# Mutating a minibinder against a Nocardiopsis acyl carrier protein

The target is an acyl carrier protein from Nocardiopsis.

Target sequence: MESSGAEIAQTTHDEELIKRIAGILAGFTTESDVEITASTGLFDDLGLDSTNILEMLVEIEAEMGLEFDTEELEHGHFETVASLAGFISALQAE

Starting binder sequence: NDDKKEKKRKLLRELLEIVKDPLKIIEKIIDKLVEAAAKEEEDDGDDGNDDEIKKIRIIRNKLLIPVMLSILKIIRKILDVILA

All structures and binding outcomes here come from prediction rather than experiment.

## Round 1: L72R

Introduced into the binder, L72R lowers the predicted affinity. Leu72, on the binder's second helix, rests against target Leu54 and Thr70. With arginine there, the complex cannot be modelled reliably, so no new contacts explain the loss. The starting design remains the parent, the design on which the next mutations are made.

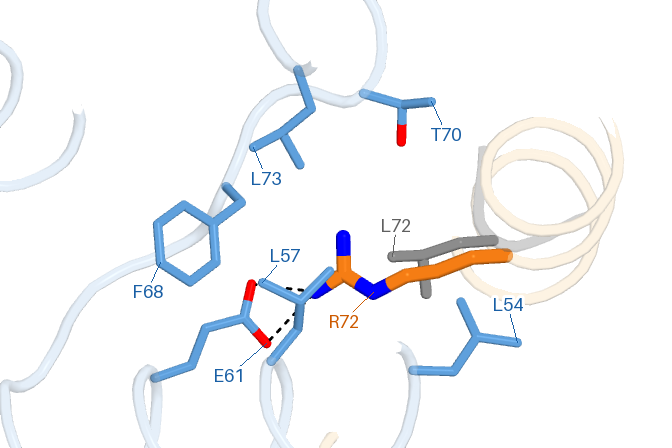
L72R near target Leu54, Glu61 and Thr70, with the old side chain in gray, the new one in orange and target residues in blue. The close-ups each come from a single predicted structure, whose polar contacts are dashed; the description keeps to bonds found in a majority of the models.

## Round 2: L16V+P66D+V67L

L16V+P66D+V67L is predicted to strengthen binding and becomes the parent. On the binder's first helix, Val16 keeps the leucine's contact with target Leu54 but no longer reaches Val58. Binder positions 66 and 67 have no consistent target contact before or after, while binder Ile65 gains target Ile53. Removing a proline may regularize the second helix, but no single mutation can be credited.

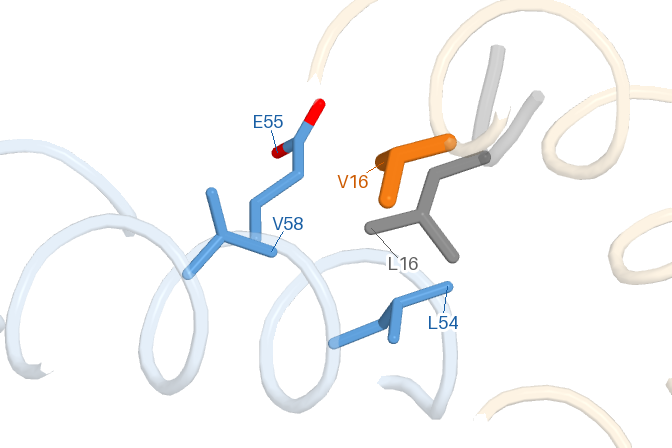
L16V near target Leu54, Glu55 and Val58.

## Round 3: K5E+L23E+K24Q

With K5E+L23E+K24Q in place, modelled binding is much weaker than for the parent. Binder Lys5 only grazes target Gly65, whereas Glu5 lies near the like-charged target Glu67. Binder Glu23 retains the leucine's contacts with target Ser50 and Thr51 and adds a hydrogen bond to Ser50, but Gln24 loses the lysine's contact with Thr51. Added negative charge plausibly suits this acidic surface poorly. The parent stays.

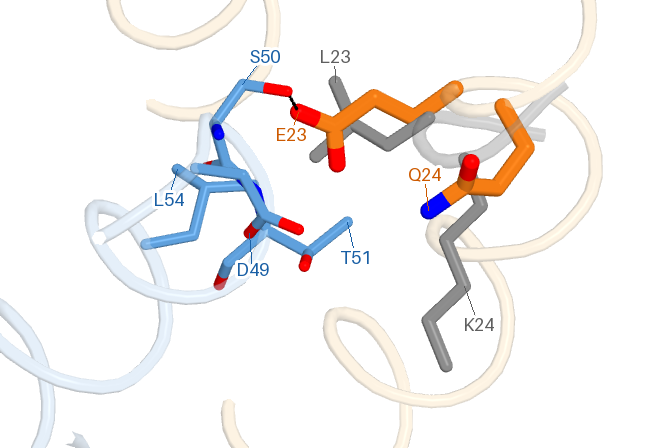
L23E+K24Q near target Asp49, Ser50 and Thr51.

## Round 4: L23Y+I65L

For L23Y+I65L, predicted affinity is sharply down, and the pair is dropped. Binder Tyr23 keeps the contacts with target Ser50 and Thr51 and adds a hydrogen bond to Ser50. Binder Leu65 still meets target Phe43, His75 and Phe78 and gains a backbone hydrogen bond to Ser50, but loses Ile53. Binder Met68 also leaves target Leu57. Either new shape may disturb the hydrophobic fit.

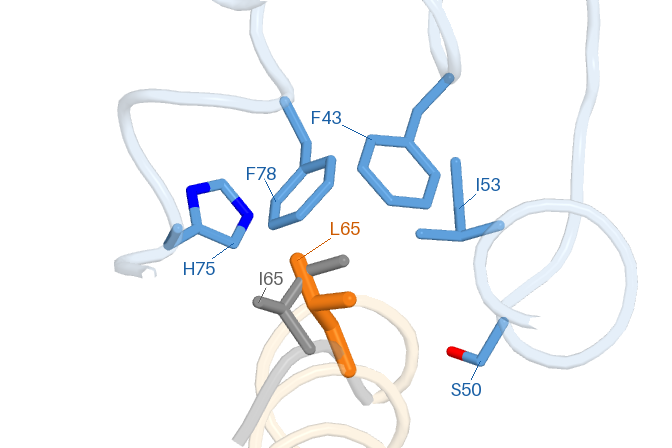
I65L near target Phe43, Ile53, His75 and Phe78.

## Round 5: R13M+L69Y+K73N

According to the model, R13M+L69Y+K73N likely diminishes binding. Binder Tyr69 extends beyond the leucine's contact with target Leu73 to reach Leu57, Phe68 and Phe78. However, binder Met13 and Asn73 give up salt bridges to target Glu59 and Glu71, respectively. The lost charge pairing may outweigh the added packing, or the tyrosine may be too bulky. The parent is retained.

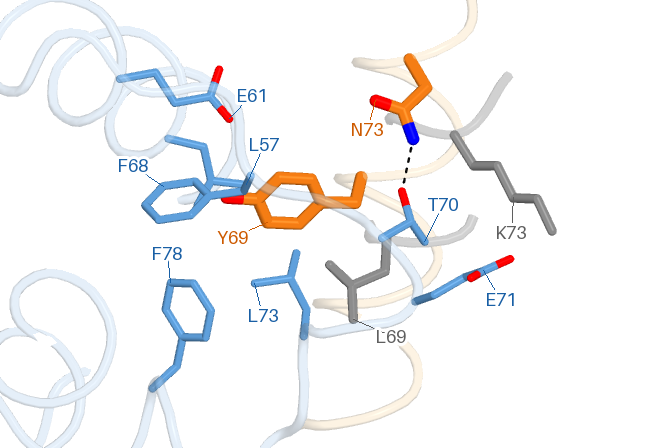
L69Y+K73N near target Leu57, Phe68, Glu71, Leu73 and Phe78.

## Round 6: K8R+K24R+E27H

K8R+K24R+E27H amounts to a neutral change in predicted binding and is not kept. Binder Arg8 preserves the lysine's salt bridge to target Glu67, while Arg24 loosens the contact with target Thr51. Binder His27 removes the glutamate's like-charge pairing with target Asp49 and hydrogen bonds to the Ser50 backbone. Any benefit may be offset, since binder Ile65 loses target Ile53.

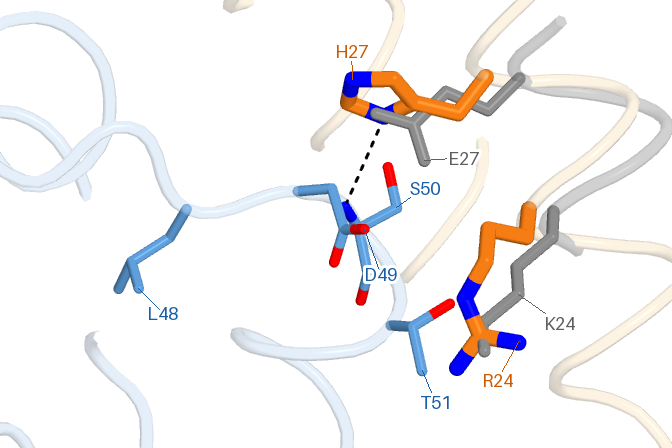
E27H+K24R near target Asp49, Ser50 and Thr51.

## Round 7: R57M

Introduced into the binder, R57M conserves the predicted affinity. Arg57, on the binder's second helix, forms a salt bridge with target Asp44, and methionine makes no lasting contact in its place. This bridge therefore appears to contribute little. The parent is unchanged.

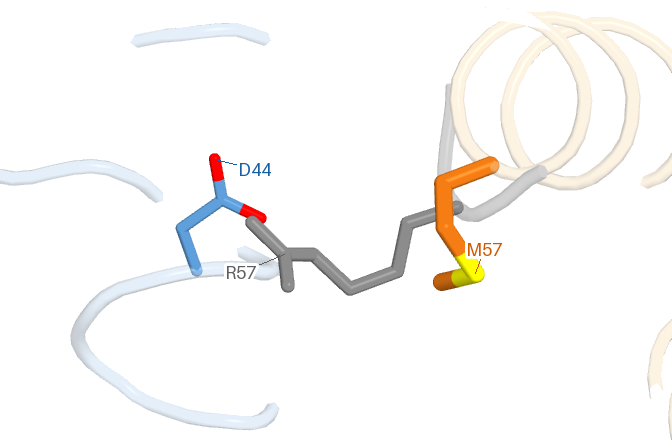
R57M near target Asp44.

## Round 8: K8Y+K20H+E27N

K8Y+K20H+E27N is predicted to weaken binding and is discarded. Binder Tyr8 and His20 lose the lysines' salt bridges to target Glu67 and Glu55, although His20 still lies against Thr51 and Glu55. Binder Asn27 replaces the like-charge pairing with a hydrogen bond to target Asp49. The first helix's lost positive charges are a plausible cause, though the effects are not separated.

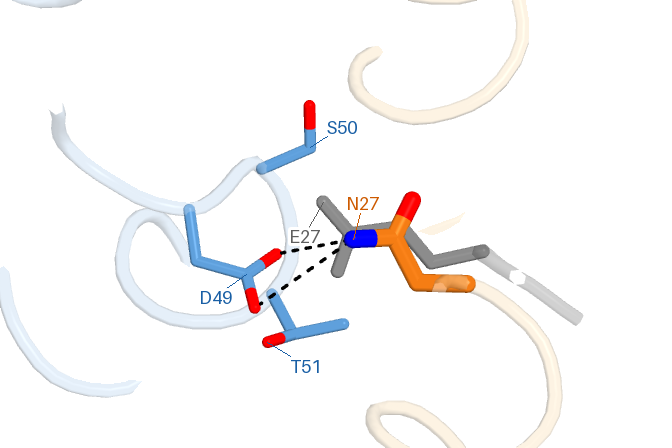
E27N near target Asp49, Ser50 and Thr51.

## Round 9: E27R

With E27R in place, modelled binding is weaker than for the parent, which stands. Binder Arg27 turns the like-charge pairing with target Asp49 into a salt bridge. Elsewhere, binder Arg13 loses its bridge to target Glu59, Lys20 leaves target Thr51 and Ile65 leaves target Ile53. Accommodating the long side chain may shift the binder at a cost greater than the local gain.

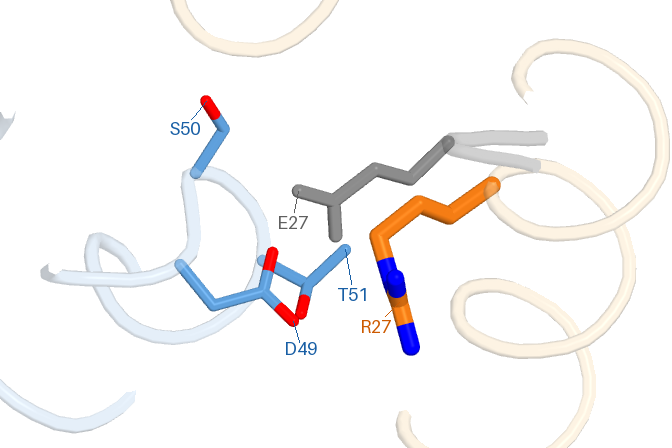
E27R near target Asp49, Ser50 and Thr51.

## Round 10: L72R

For L72R on the current parent, predicted affinity is up, and the mutation is carried forward. Binder Leu72 contacts only target Thr70 in this background. Arg72 keeps that contact, forms a salt bridge with target Glu61, and hydrogen bonds to Thr70 and the Phe68 backbone, making good use of its charged, hydrogen-donating tip. Binder Lys24 also pairs with target Asp49.

The same mutation lowered predicted affinity in round 1. The backgrounds differ only by L16V+P66D+V67L, which presumably positions the second helix so that arginine fits.

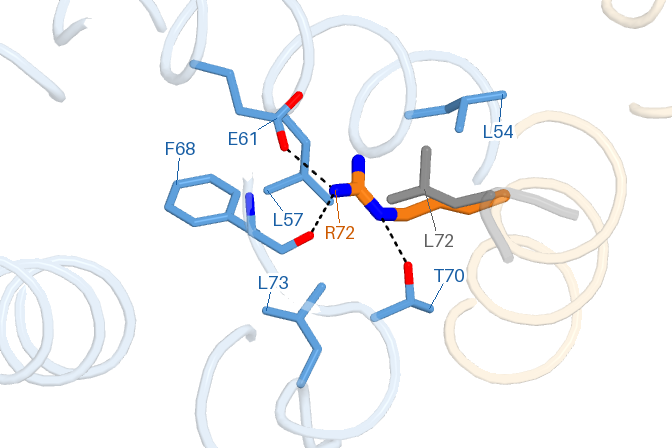
L72R near target Glu61, Phe68, Thr70 and Leu73.

## Round 11: N61D+I65V

According to the model, N61D+I65V likely diminishes binding greatly, and the pair is rejected. Binder Asn61 lies against target Phe43 and hydrogen bonds to Asp44, whereas Asp61 loses both and only brushes His75. Binder Val65 keeps the isoleucine's partners, target Phe43, His75 and Phe78. Repulsion from Asp44 is a reasonable explanation, although the smaller valine may also contribute.

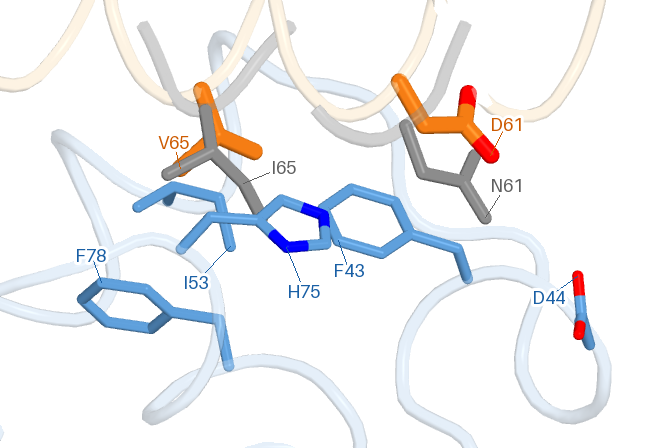
I65V+N61D near target Phe43, Asp44, His75 and Phe78.

## Round 12: L67F

L67F amounts to a downgrade in predicted binding and is not kept. Binder Leu67 sits against target Ser50, while Phe67 finds no stable partner. Binder Leu64 also loses its backbone hydrogen bond to Ser50. The rigid ring probably fits this spot less well than leucine.

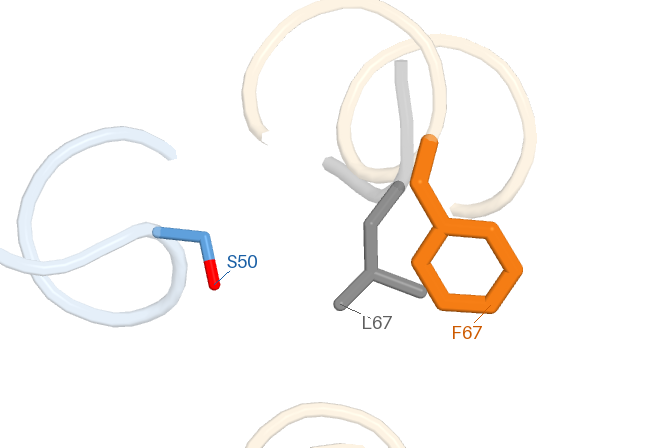
L67F near target Ser50.

## Round 13: L23M+E27D

Introduced into the binder, L23M+E27D improves the predicted affinity and gives the new parent. Binder Leu23 only skims target Thr51 and Leu54, whereas flexible Met23 settles against both and against Ser50. The shorter binder Asp27 retains hydrogen bonds to the side chain and backbone of Ser50 and remains near the like-charged target Asp49. Closer packing by methionine may explain the gain, but neither mutation is tested alone.

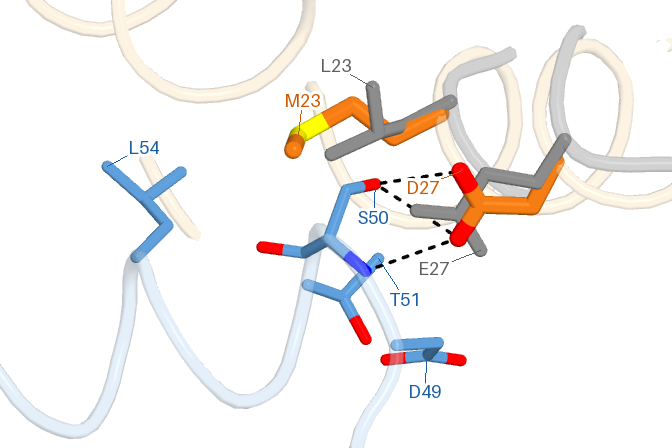
E27D+L23M near target Asp49, Ser50, Thr51 and Leu54.

## Round 14: K24M+D27A+R76Q

K24M+D27A+R76Q is predicted to weaken binding greatly, so the parent stays. Binder Met24 still touches target Thr51 but loses the lysine's hydrogen bond to it and the salt bridge to Asp49. Binder Ala27 cannot keep the hydrogen bonds to target Ser50. Binder Gln76 trades a salt bridge to target Glu67 for a hydrogen bond to Thr70. Removing polar anchors from both helices probably accounts for the drop.

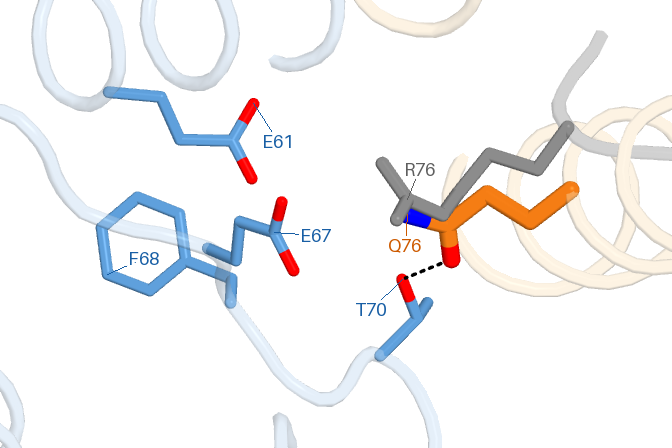
R76Q near target Glu61, Glu67, Phe68 and Thr70.

## Round 15: L12K+L64F

With L12K+L64F in place, modelled binding is about the same as for the parent, which is retained. Binder Lys12 keeps the leucine's contact with target Val58 and adds a salt bridge to Glu61. Binder Phe64 keeps target Phe43 and spreads onto Asp49 and Ser50. The contacts do not show why these additions bring no gain.

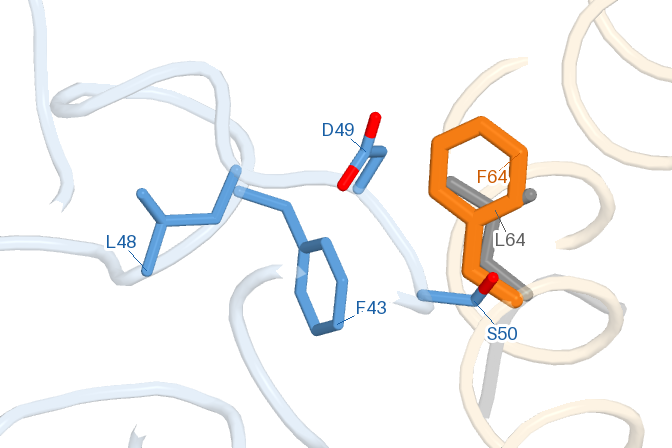
L64F near target Phe43, Asp49 and Ser50.

## Round 16: L12K

For L12K alone, predicted affinity is flat, and the parent stands. Binder Lys12 again contacts target Val58 and bridges to Glu61, while binder Arg76 loses its salt bridge to target Glu67. One charge pair may simply replace another. Together with round 15, this suggests that L64F is also roughly neutral.

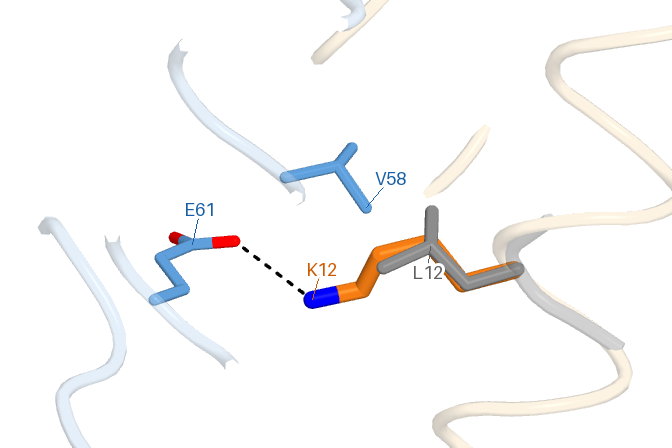
L12K near target Val58 and Glu61.

## Round 17: L64F+I65T

According to the model, L64F+I65T likely has little effect on binding, and it is not adopted. Binder Phe64 again covers target Phe43, Asp49 and Ser50. Binder Thr65 loses the isoleucine's contact with Phe43 but keeps target His75 and Phe78 and hydrogen bonds to His75. That bond or the neighboring ring may compensate. Tolerance of a small residue here also points toward N61D as the larger problem in round 11.

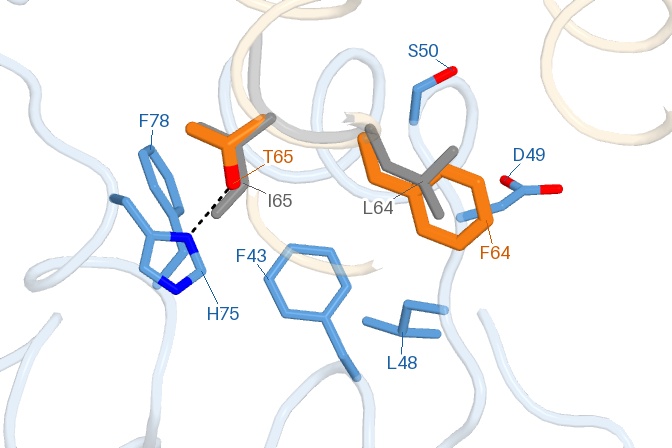
L64F+I65T near target Phe43, His75 and Phe78.

## Round 18: R57K+L64F

R57K+L64F amounts to a neutral change in predicted binding and is not kept. Binder Lys57 fails to maintain the arginine's salt bridge to target Asp44, which also seemed dispensable in round 7. Binder Phe64 again adds target Asp49 and Ser50 to its Phe43 contact, while binder Lys24 loses its bridge to Asp49. The ring may gain its contacts at the lysine's expense.

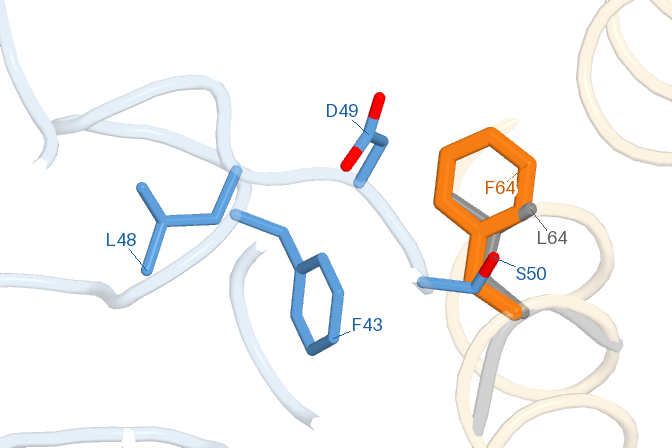
L64F near target Phe43, Leu48, Asp49 and Ser50.

## Final design

The best design is the parent from round 13, carrying L16V+L23M+E27D+P66D+V67L+L72R. Its predicted binding is far stronger than that of the starting design, and its interface is modelled with confidence.

Final binder sequence: NDDKKEKKRKLLRELVEIVKDPMKIIDKIIDKLVEAAAKEEEDDGDDGNDDEIKKIRIIRNKLLIDLMLSIRKIIRKILDVILA

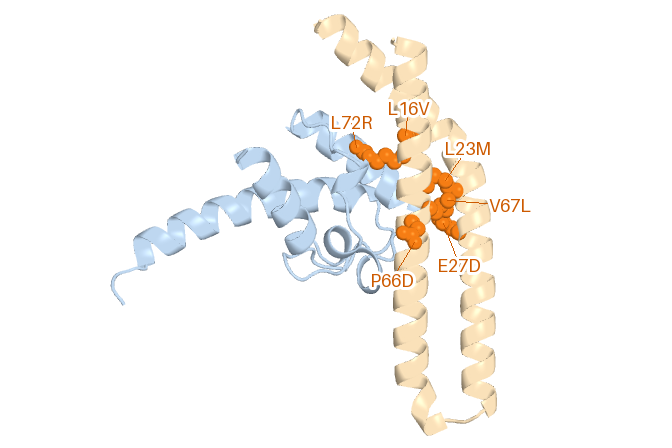
The whole final complex, with the target in pale blue, the binder in pale orange and side chains that differ from the start as orange spheres.

## What the predictions favor

The predictions favor a hydrophobic center flanked by positive charges. Binder Val16, Met23, Ile65, Met68 and Leu69 cover target Phe43, Ile53, Leu54, Leu57, Leu73 and Phe78. Nonaromatic side chains are the safer choice: Phe67 lowers predicted affinity, as do combinations containing Tyr23 or Tyr69, and Phe64 offers no net gain.

Around this center, binder Arg72 has the most direct support, engaging target Glu61, Phe68 and Thr70, although its benefit appears only after L16V+P66D+V67L. Basic residues also seem preferred at binder positions 8 and 76 (facing target Glu67), 13 (Glu59), 20 (Glu55), 24 (Asp49) and 73 (Glu71), on evidence from combined mutations. Binder positions 27 and 61 appear to suit short polar side chains, with Asp27 hydrogen bonding to target Ser50 and Asn61 to target Asp44.

The predictions argue against stripping away the basic residues and, less directly, against acids at binder positions 5, 23 and 61. They also caution against pursuing every salt bridge: in the models, the one from binder Arg57 is dispensable, the one from Lys12 adds nothing overall, and the one from Arg27 comes with weaker binding.